Target: the GAF domain of the Nif-specific regulatory protein from Sinorhizobium fredii.

Target sequence: SLEIKLANVINTLPALLPMRRGAIVVVGAEGEPETTATFGVEPPSSGARHIAAKAAIDRIVAKGAPLVVPDTCKSELFQDELQSIVSGTGQVTFIGVPMKADQETLGTLWIDRAKDGAATRTQFEEEVRFLSMVANLAARAV

Starting minibinder: MTSEERVLQEFIDFEEEMKRKDPRVRREVERKQREGKSPSEELLSNPEKLRKMVEVRGKIKGLLT

Predicted structure:
């Protein structure tokens, strides 16, 4: 099934780049994002409406462009997520990319991880390109 | 086309798409292209990195088929 294939993809990524959490989120016909596959993300309980990183997902879909947030504590996009940060010593970097087919954004692929103070702009650009390649392959499966 | 050519073309296509999204992004991408430092040119100058990207792309595609 599509869900199993996307789960296999997201679960392969931790072996390929540093990440703590990740998800593939597909936008339904009514425009609502629905998380389709995750790594390290608690699924919502029955009846829950919360989607991890929702403001960032919405930004990526609206712009059709990648989003890199080196420190989520300093971003307005993550104000609702601040209470879920486990410790004050754990700064988090978010990287998200659109899933595109035929110029249409069908969803997002995103990851996060502990902030690496040695990370460079070039490293982020390389990771964005890699994740975008994966996301666009996944988009063709949707 | 070869697997290497496909990966390179996908990187080039991404770089061109990014230029269409935002004028500030366009300026930065064009600067890197003029300097020979775009991600596609980095892959061209590093055959081992390109070969690994081809391998990973094939693995991901296999999981989706």
């Amino acid at each position: 099934s599509l869900e199993i294939k996307l789960a296999n993809v997201i679960n392969t990524l931790p072996a390929l780049l540093p990440m703590r959490r990740g998800a593939i989120v597909v936008v339904g016909a009514e425009g609502e994002p629905e998380t389709t596959a995750t790594f390290g993300v608690e699924p919502p309980s029955s009846g829950a409406r919360h989607i991890a990183a929702k403001a960032a997902i919405d930004r990526i879909v609206a712009k059709g462009a990648p989003l890199v947030v080196p420190d989520t504590c300093k971003s307005e996009l993550f104000q609702d997520e601040l209470q879920s940060i486990v410790s004050g010593t754990g700064q988090v970097t978010f990287i998200g990319v659109p899933m595109k087919a035929d110029q249409e954004t069908l969803g997002t692929l995103w990851i996060d991880r502990a902030k690496d103070g040695a990370a460079t702009r070039t490293q982020f650009e390389e990771e964005v390109r890699f994740l975008s390649m994966v996301a666009n392959l996944a988009a063709r499966a949707v | 086309m070869t697997s290497e050519e496909r990966v390179l073309q996908e990187f080039i296509d991404f770089e061109e798409e990014m230029k269409r999204k935002d004028p500030r992004v366009r300026r930065e991408v064009e600067r890197k292209q003029r300097e020979g430092k775009s991600p596609s040119e980095e892959l061209l100058s590093n055959p081992e990195k390109l070969r690994k990207m081809v391998e990973v792309r094939g693995k991901i595609k296999g999981l989706l088929t």

All structures and outcomes here are predictions from a structural model, and none has been measured.

## Design 1

Carrying proline 39 to glutamate and lysine 59 to histidine, the binder is about unchanged in predicted binding, so the starting design stays the template for further substitutions. In the binder's third helix, Glu39 rests against target Arg129 as proline did, but brings a like charge near target Glu125. Binder His59, like the lysine, only grazes target Thr12.

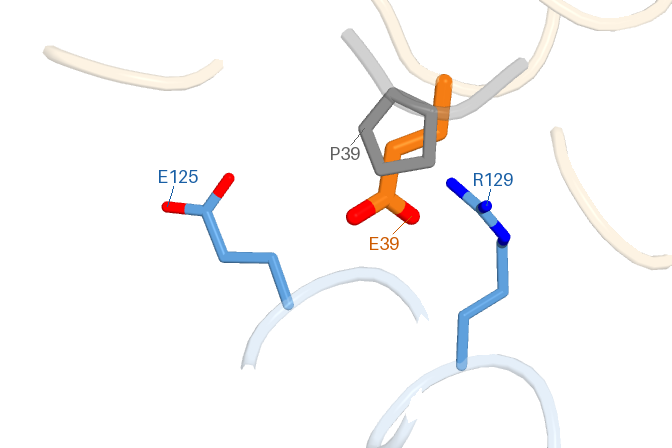
Proline 39 to glutamate near target Glu125 and Arg129, with the old side chain gray, the new one orange and target residues blue. Throughout, dashed lines are the polar contacts of just the one model drawn; only those that persist from model to model count as bonds in the text.

## Design 2

The variant with arginine 20 to lysine, methionine 53 to threonine and leucine 63 to alanine is predicted to bind far worse, and finds no reliable placement. In the template's fourth helix, Met53 covers target Phe130 and Met133, and Leu63 covers target Asn8, Val9 and Thr12. Shortening both probably strips away hydrophobic packing. Binder Arg20 has no stable contact to lose.

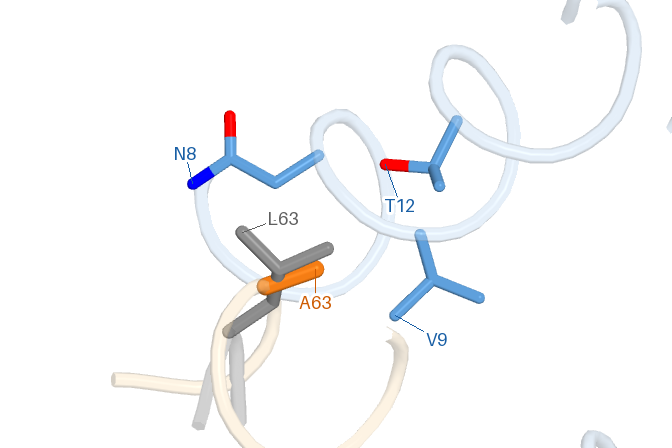
Leucine 63 to alanine, with target Asn8, Val9 and Thr12.

## Design 3

Modelling phenylalanine 11 to tryptophan, lysine 61 to tryptophan and leucine 64 to glutamine suggests much poorer binding, with no dependable complex. Template Leu64 sits among target Lys5, Val9, Leu137, Ala138 and Ala141, a mostly nonpolar patch likely to suit glutamine poorly. The tryptophans also add bulk where binder Phe11 meets target Arg129 and binder Lys61 brushes target Leu137.

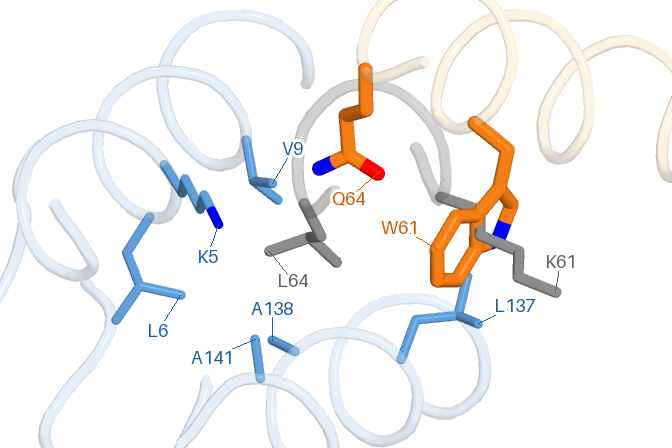
Leucine 64 to glutamine and lysine 61 to tryptophan, overlaid on the template's pose near target Val9, Leu137 and Ala141.

## Design 4

Compared with the template, the binder carrying lysine 21 to arginine, lysine 59 to alanine and leucine 64 to phenylalanine shows a large loss of predicted affinity. Its position on the target is unresolved. Binder position 21 stays positive and Lys59 has little contact to lose, so suspicion falls on Phe64, whose rigid ring may not fit where leucine does.

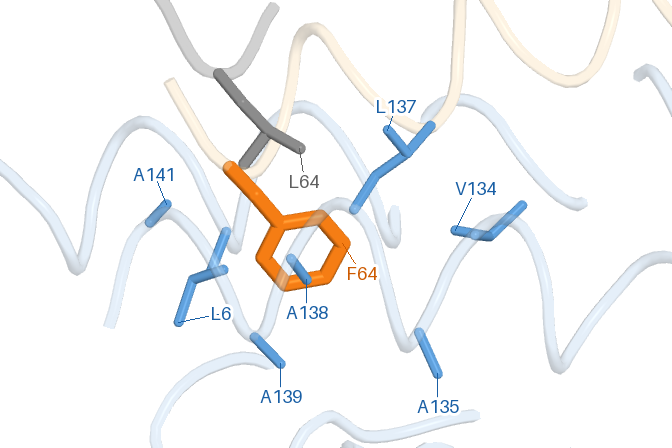
Leucine 64 to phenylalanine, overlaid on the template's pose near target Leu137, Ala138 and Ala141.

## Design 5

Together, phenylalanine 14 to asparagine, lysine 49 to histidine, lysine 61 to arginine and leucine 64 to phenylalanine are predicted to reduce affinity sharply. No convincing complex forms. Besides repeating Phe64, this design removes the first-helix ring that lies on target Val128, Arg129 and Ser132, and the lysine that pairs with target Glu126. Any of these could contribute.

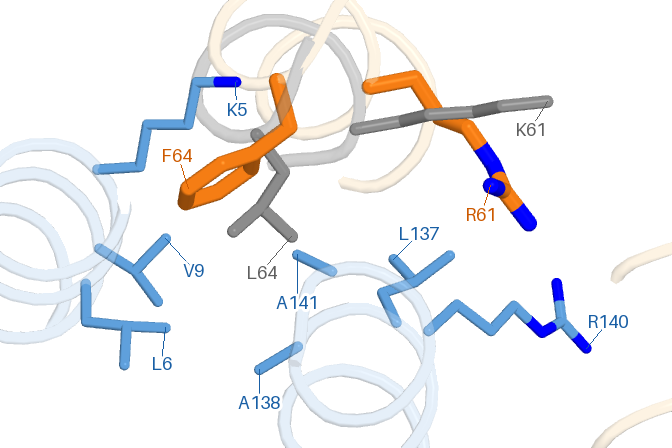
Leucine 64 to phenylalanine and lysine 61 to arginine, overlaid on the template's pose near target Val9, Leu137 and Arg140.

## Design 6

With phenylalanine 14 to tryptophan, arginine 20 to leucine and lysine 59 to serine, the binder is impaired in predicted binding. Binder Trp14 keeps the packing against target Val128, Arg129 and Ser132 and adds a hydrogen bond to Ser132. Binder position 20 stays free, and Ser59 gives up only a glancing contact with target Thr12. These contacts do not explain the decline.

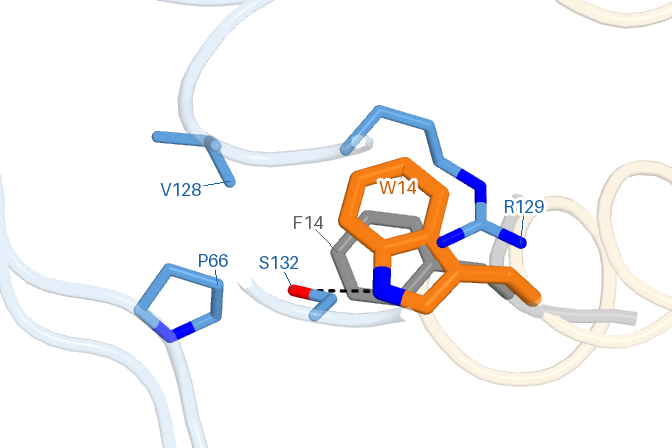
Phenylalanine 14 to tryptophan, with target Pro66, Val128, Arg129 and Ser132.

## Design 7

The variant with glutamate 15 to aspartate, glutamate 41 to alanine, glutamate 42 to lysine and leucine 63 to isoleucine is predicted to bind better, and becomes the template. Binder Asp15 forms a salt bridge with target Arg129 that the longer glutamate did not, a plausible but unisolated source of the gain.

On the binder's third helix, Ala41 stays clear and Lys42 just reaches target Thr122. Binder Ile63 holds target Asn8 and Val9 but lets go of Thr12, while binder Leu64 gains a backbone hydrogen bond to target Lys5.

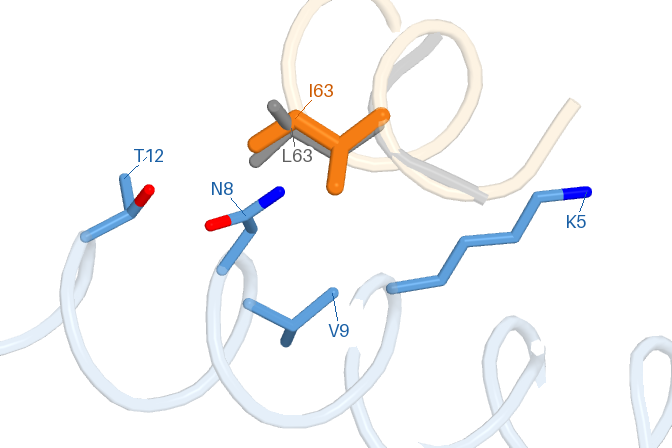
Leucine 63 to isoleucine, with target Lys5, Asn8, Val9 and Thr12.

## Design 8

Modelling aspartate 15 to tryptophan, lysine 32 to alanine and isoleucine 63 to methionine suggests far poorer binding, without a trustworthy pose. The binder loses the charges that pair Asp15 with target Arg129 and second-helix Lys32 with target Glu125. That seems a likelier cause than the hydrophobic exchange beside target Val9.

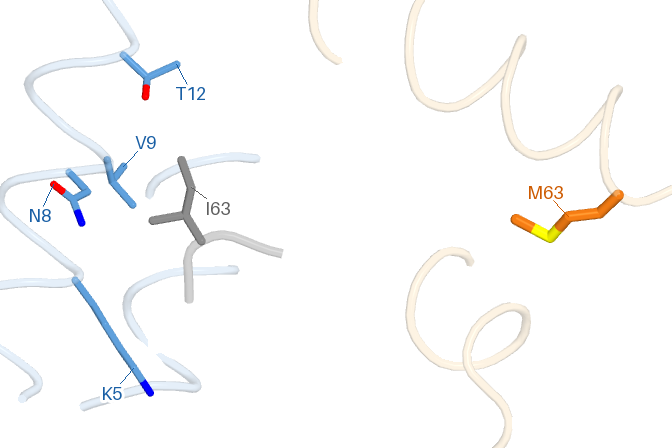
Isoleucine 63 to methionine, overlaid on the template's pose near target Asn8, Val9 and Thr12.

## Design 9

Against the template, the binder carrying glutamate 10 to alanine and isoleucine 63 to methionine shows a gain in predicted affinity, and takes its place. Binder Glu10 only skimmed target Met133 and Arg140, whereas Ala10 packs against Met133, a natural partner for a nonpolar side chain. Binder Met63 retains target Asn8 and Val9 and recovers Thr12, so methionine alone is unlikely to explain design 8.

Elsewhere, binder Lys21 gains a hydrogen bond to the backbone of target Lys63, and binder Leu64 loses its bond to target Lys5.

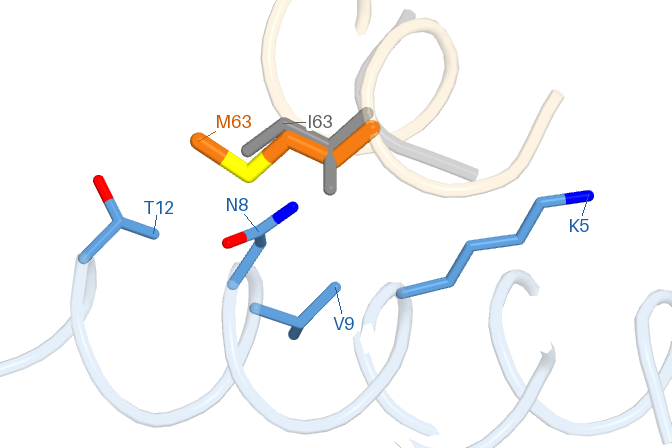
Isoleucine 63 to methionine, with target Asn8, Val9 and Thr12.

## Design 10

Aspartate 15 to serine, arginine 20 to valine, methionine 63 to isoleucine and leucine 64 to isoleucine are together predicted to reduce affinity greatly, leaving the binding mode uncertain. Isoleucine has already been tolerated at binder position 63, and Arg20 merely brushes target Gln103. Likelier causes are the lost charge opposite target Arg129 and Ile64, whose branching near the backbone may fit poorly between target Val9 and Leu137.

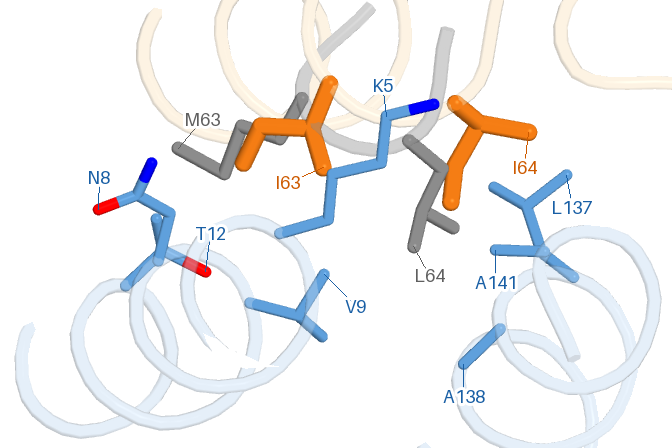
Leucine 64 to isoleucine and methionine 63 to isoleucine, with target Val9, Thr12 and Leu137.

## Design 11

Carrying lysine 21 to threonine, lysine 32 to arginine, methionine 53 to arginine and lysine 59 to arginine, the binder is severely impaired in predicted binding. Binder Arg53 keeps target Phe130 but loses Met133, and puts a charge on a nonpolar surface. Binder Thr21 drops the bond to the backbone of target Lys63. Binder Arg32 preserves the salt bridge to target Glu125 but may be repelled by target Arg129, and binder Arg59 makes no lasting contact.

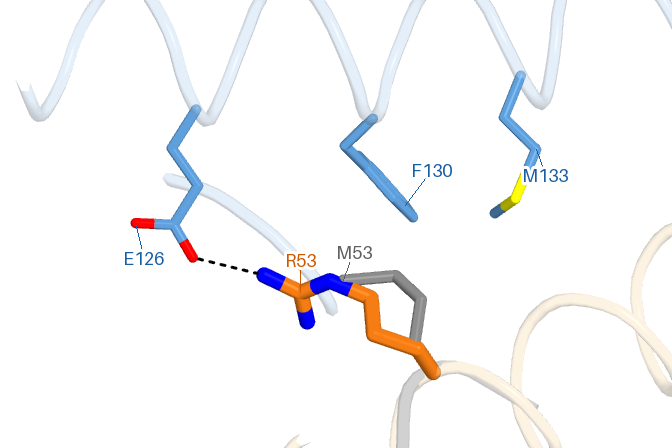
Methionine 53 to arginine, with target Glu126, Phe130 and Met133.

## Design 12

The variant with phenylalanine 14 to tyrosine, lysine 21 to arginine and methionine 63 to alanine is predicted to bind much worse. Binder Tyr14 keeps target Arg129 but loses Pro66, Val128 and Ser132. Binder Ala63 reaches only target Asn8, and binder Arg21 loses the backbone bond while staying near the like charge of target Lys100. Binder Met53 and Arg57 also release target Met133 and Leu137 respectively, suggesting a general loosening.

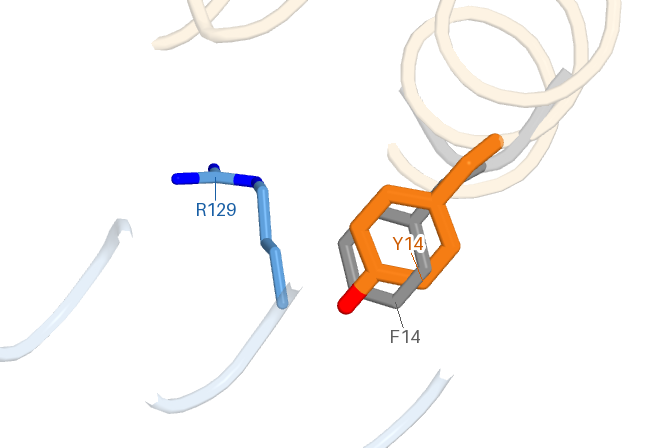
Phenylalanine 14 to tyrosine beside target Arg129, with the template overlaid on the new pose.

## Design 13

Modelling phenylalanine 14 to methionine, aspartate 15 to tryptophan, methionine 18 to glutamine and leucine 64 to phenylalanine suggests far poorer binding, and no clear pose emerges. In the template, Phe14 and Met18 both lean on target Pro66, and Asp15 pairs with target Arg129. Disturbing this part of the first helix along with Leu64 probably weakens two separate anchors.

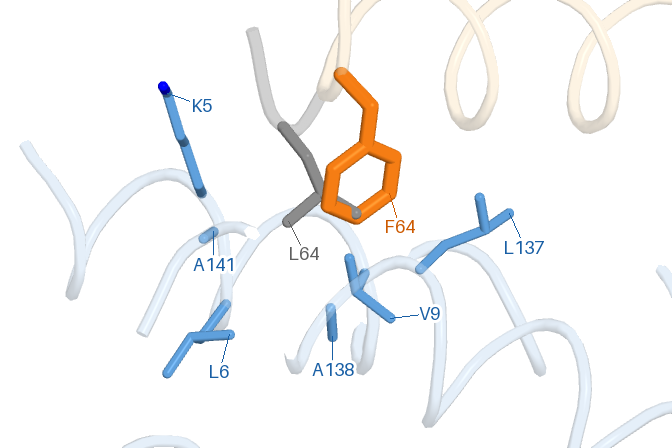
Leucine 64 to phenylalanine, with target Val9, Leu137, Ala138 and Ala141.

## Design 14

Relative to the template, the binder carrying arginine 20 to asparagine, isoleucine 60 to lysine and leucine 64 to tyrosine shows a steep loss of predicted affinity and cannot be placed reliably. Template Ile60 nestles among target Val9, Val134 and Leu137, where a lysine's charge would probably be costly to bury. Binder Tyr64 may crowd the adjoining patch, while position 20 is peripheral.

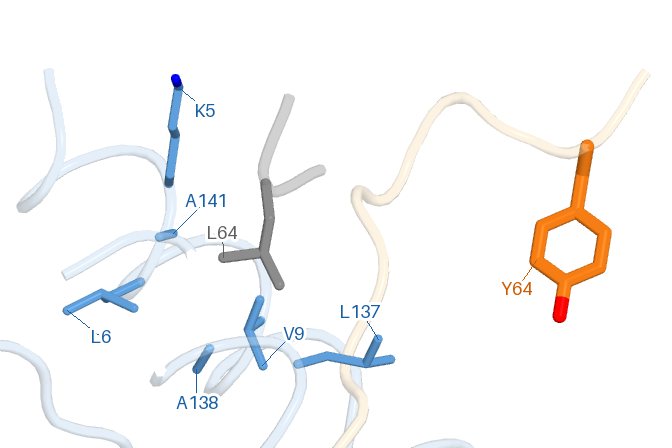
Leucine 64 to tyrosine, overlaid on the template's pose near target Val9, Leu137 and Ala141.

## Design 15

Glutamate 17 to alanine, lysine 21 to proline, proline 39 to lysine and arginine 57 to tryptophan are jointly predicted to reduce affinity sharply. Binder Trp57 extends the arginine's packing on target Met133 and Leu137 to Phe130 and Val134. However, the pose shifts, drawing binder Lys52 and Met53 onto target Leu16 and loosening binder Ala10 and Phe14.

Binder Ala17 loses the salt bridge to target Lys100, Lys39 leaves target Arg129, and Pro21 loses its hydrogen bond and may distort the first helix. The extra packing apparently cannot compensate.

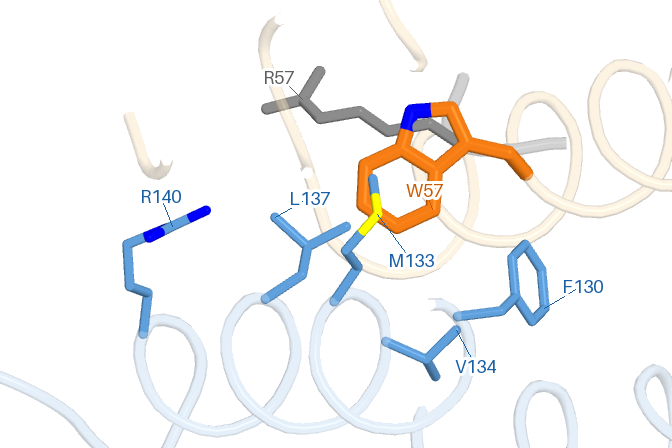
Arginine 57 to tryptophan, with target Phe130, Met133, Val134 and Leu137.

## Design 16

With phenylalanine 14 to glutamate, arginine 20 to serine and leucine 64 to tyrosine, the binder is heavily impaired in predicted binding and has no settled pose. Binder Glu14 could in principle pair with target Arg129, but is a poor replacement for a ring against target Pro66 and Val128. Binder Tyr64 again risks crowding, while Arg20 has little contact to forfeit.

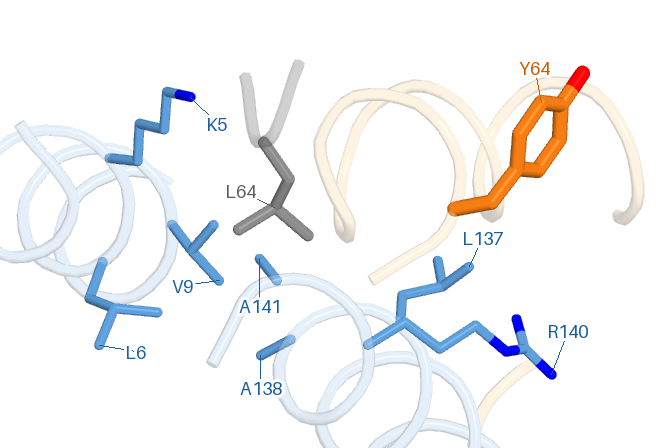
Leucine 64 to tyrosine, overlaid on the template's pose near target Val9, Leu137 and Ala138.

## Design 17

The variant with lysine 21 to tryptophan, methionine 53 to isoleucine, leucine 64 to serine and threonine 65 to tryptophan is predicted to bind far worse, with no credible complex. Binder Ser64 is probably too small and polar for the patch around target Val9 and Leu137. The other substitutions disturb packing on target Phe130 and Met133, the bond to target Lys63, and the terminal residue whose backbone binds target Lys5.

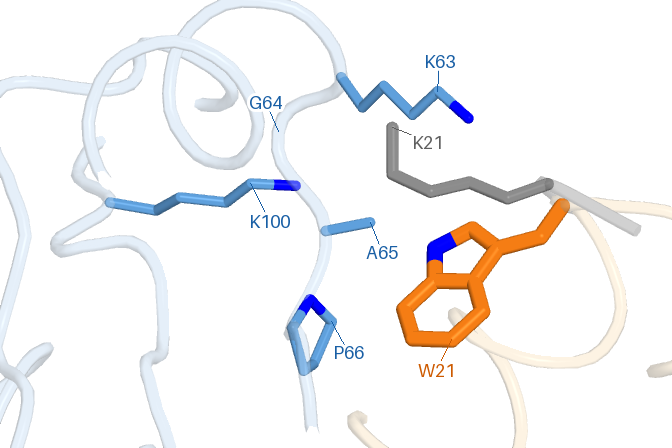
Lysine 21 to tryptophan, overlaid on the template's pose near target Lys63, Gly64, Pro66 and Lys100.

## Design 18

Modelling lysine 32 to alanine and glycine 62 to serine suggests much poorer binding, and the binder's placement becomes uncertain. Binder Gly62 has no stable target contact, which points to the lost salt bridge between binder Lys32 and target Glu125, as in design 8. An indirect effect of the serine cannot be excluded.

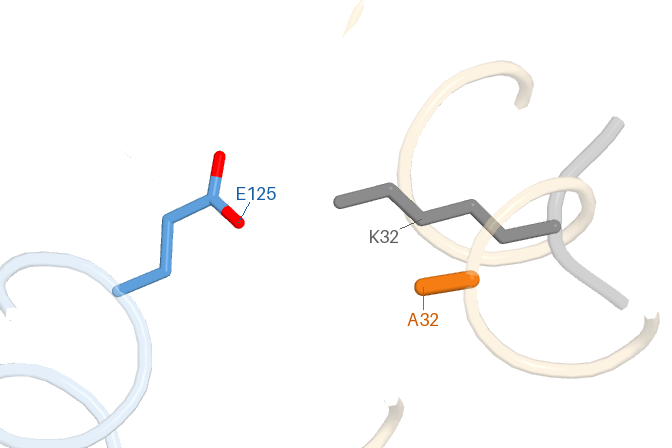
Lysine 32 to alanine, with target Glu125.

## Design 19

Compared with the template, the binder carrying isoleucine 12 to arginine, leucine 44 to lysine and methionine 63 to isoleucine shows a gain in predicted affinity, and is kept. Binder positions 12 and 44 make no stable target contact before or after, so any effect of their new charges is probably indirect. Binder Ile63 keeps target Asn8 and Val9 and trades Thr12 for Lys5.

Binder Phe11 gains packing on target Glu126 and Phe130. Meanwhile, binder Met18, Met53 and Val56 lose target Pro66, Met133 and Leu16 respectively, and binder Lys32 nears the like charge of target Arg121. These mixed changes single out no cause.

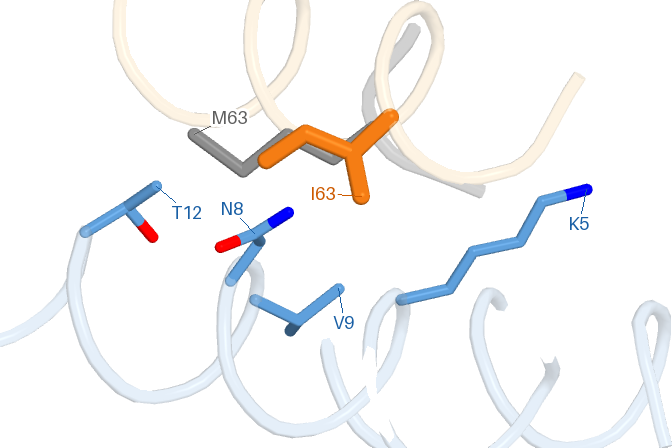
Methionine 63 to isoleucine, with target Lys5, Asn8, Val9 and Thr12.

## What the predictions favor

Design 19 is the best overall, with a confidently modelled interface and far better predicted binding than the start. It carries Ala10, Arg12, Asp15, Ala41, Lys42, Lys44 and Ile63.

Final sequence: MTSEERVLQAFRDFDEEMKRKDPRVRREVERKQREGKSPSAKLKSNPEKLRKMVEVRGKIKGILT

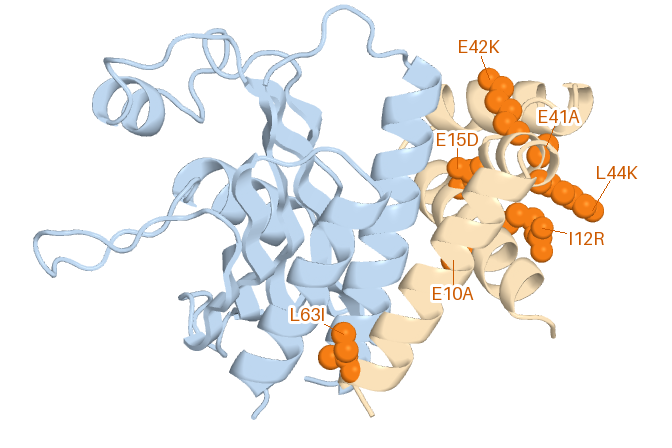
The final complex, with the target pale blue, the binder pale orange and side chains that differ from the start as orange spheres.

Because substitutions always come in groups, preferences at single positions are inferences. The predictions favor a fourth helix that lays medium-sized hydrophobic side chains along the target's helices: Met53 on target Leu16 and Phe130, Ile60 and Leu64 on target Val9 and Leu137, and isoleucine, methionine or leucine at 63 beside target Asn8 and Val9. On the first helix, they favor Ala10 against target Met133, Phe11 against target Phe130, and Phe14 across target Pro66, Val128, Arg129 and Ser132.

Around this core, they favor complementary charges: binder Asp15 with target Arg129, Glu17 with target Lys100, Lys32 with target Glu125, and Lys49 with target Glu126. Binder Lys21 adds hydrogen bonds to the backbone of target Lys63 and Gly64.

The changes to avoid are replacing binder Leu64 or Phe14, even with similar residues, shrinking position 63 to alanine, putting charge at 53 or 60, and removing the charge at 15 or 32. Every design that does any of these is predicted to bind worse.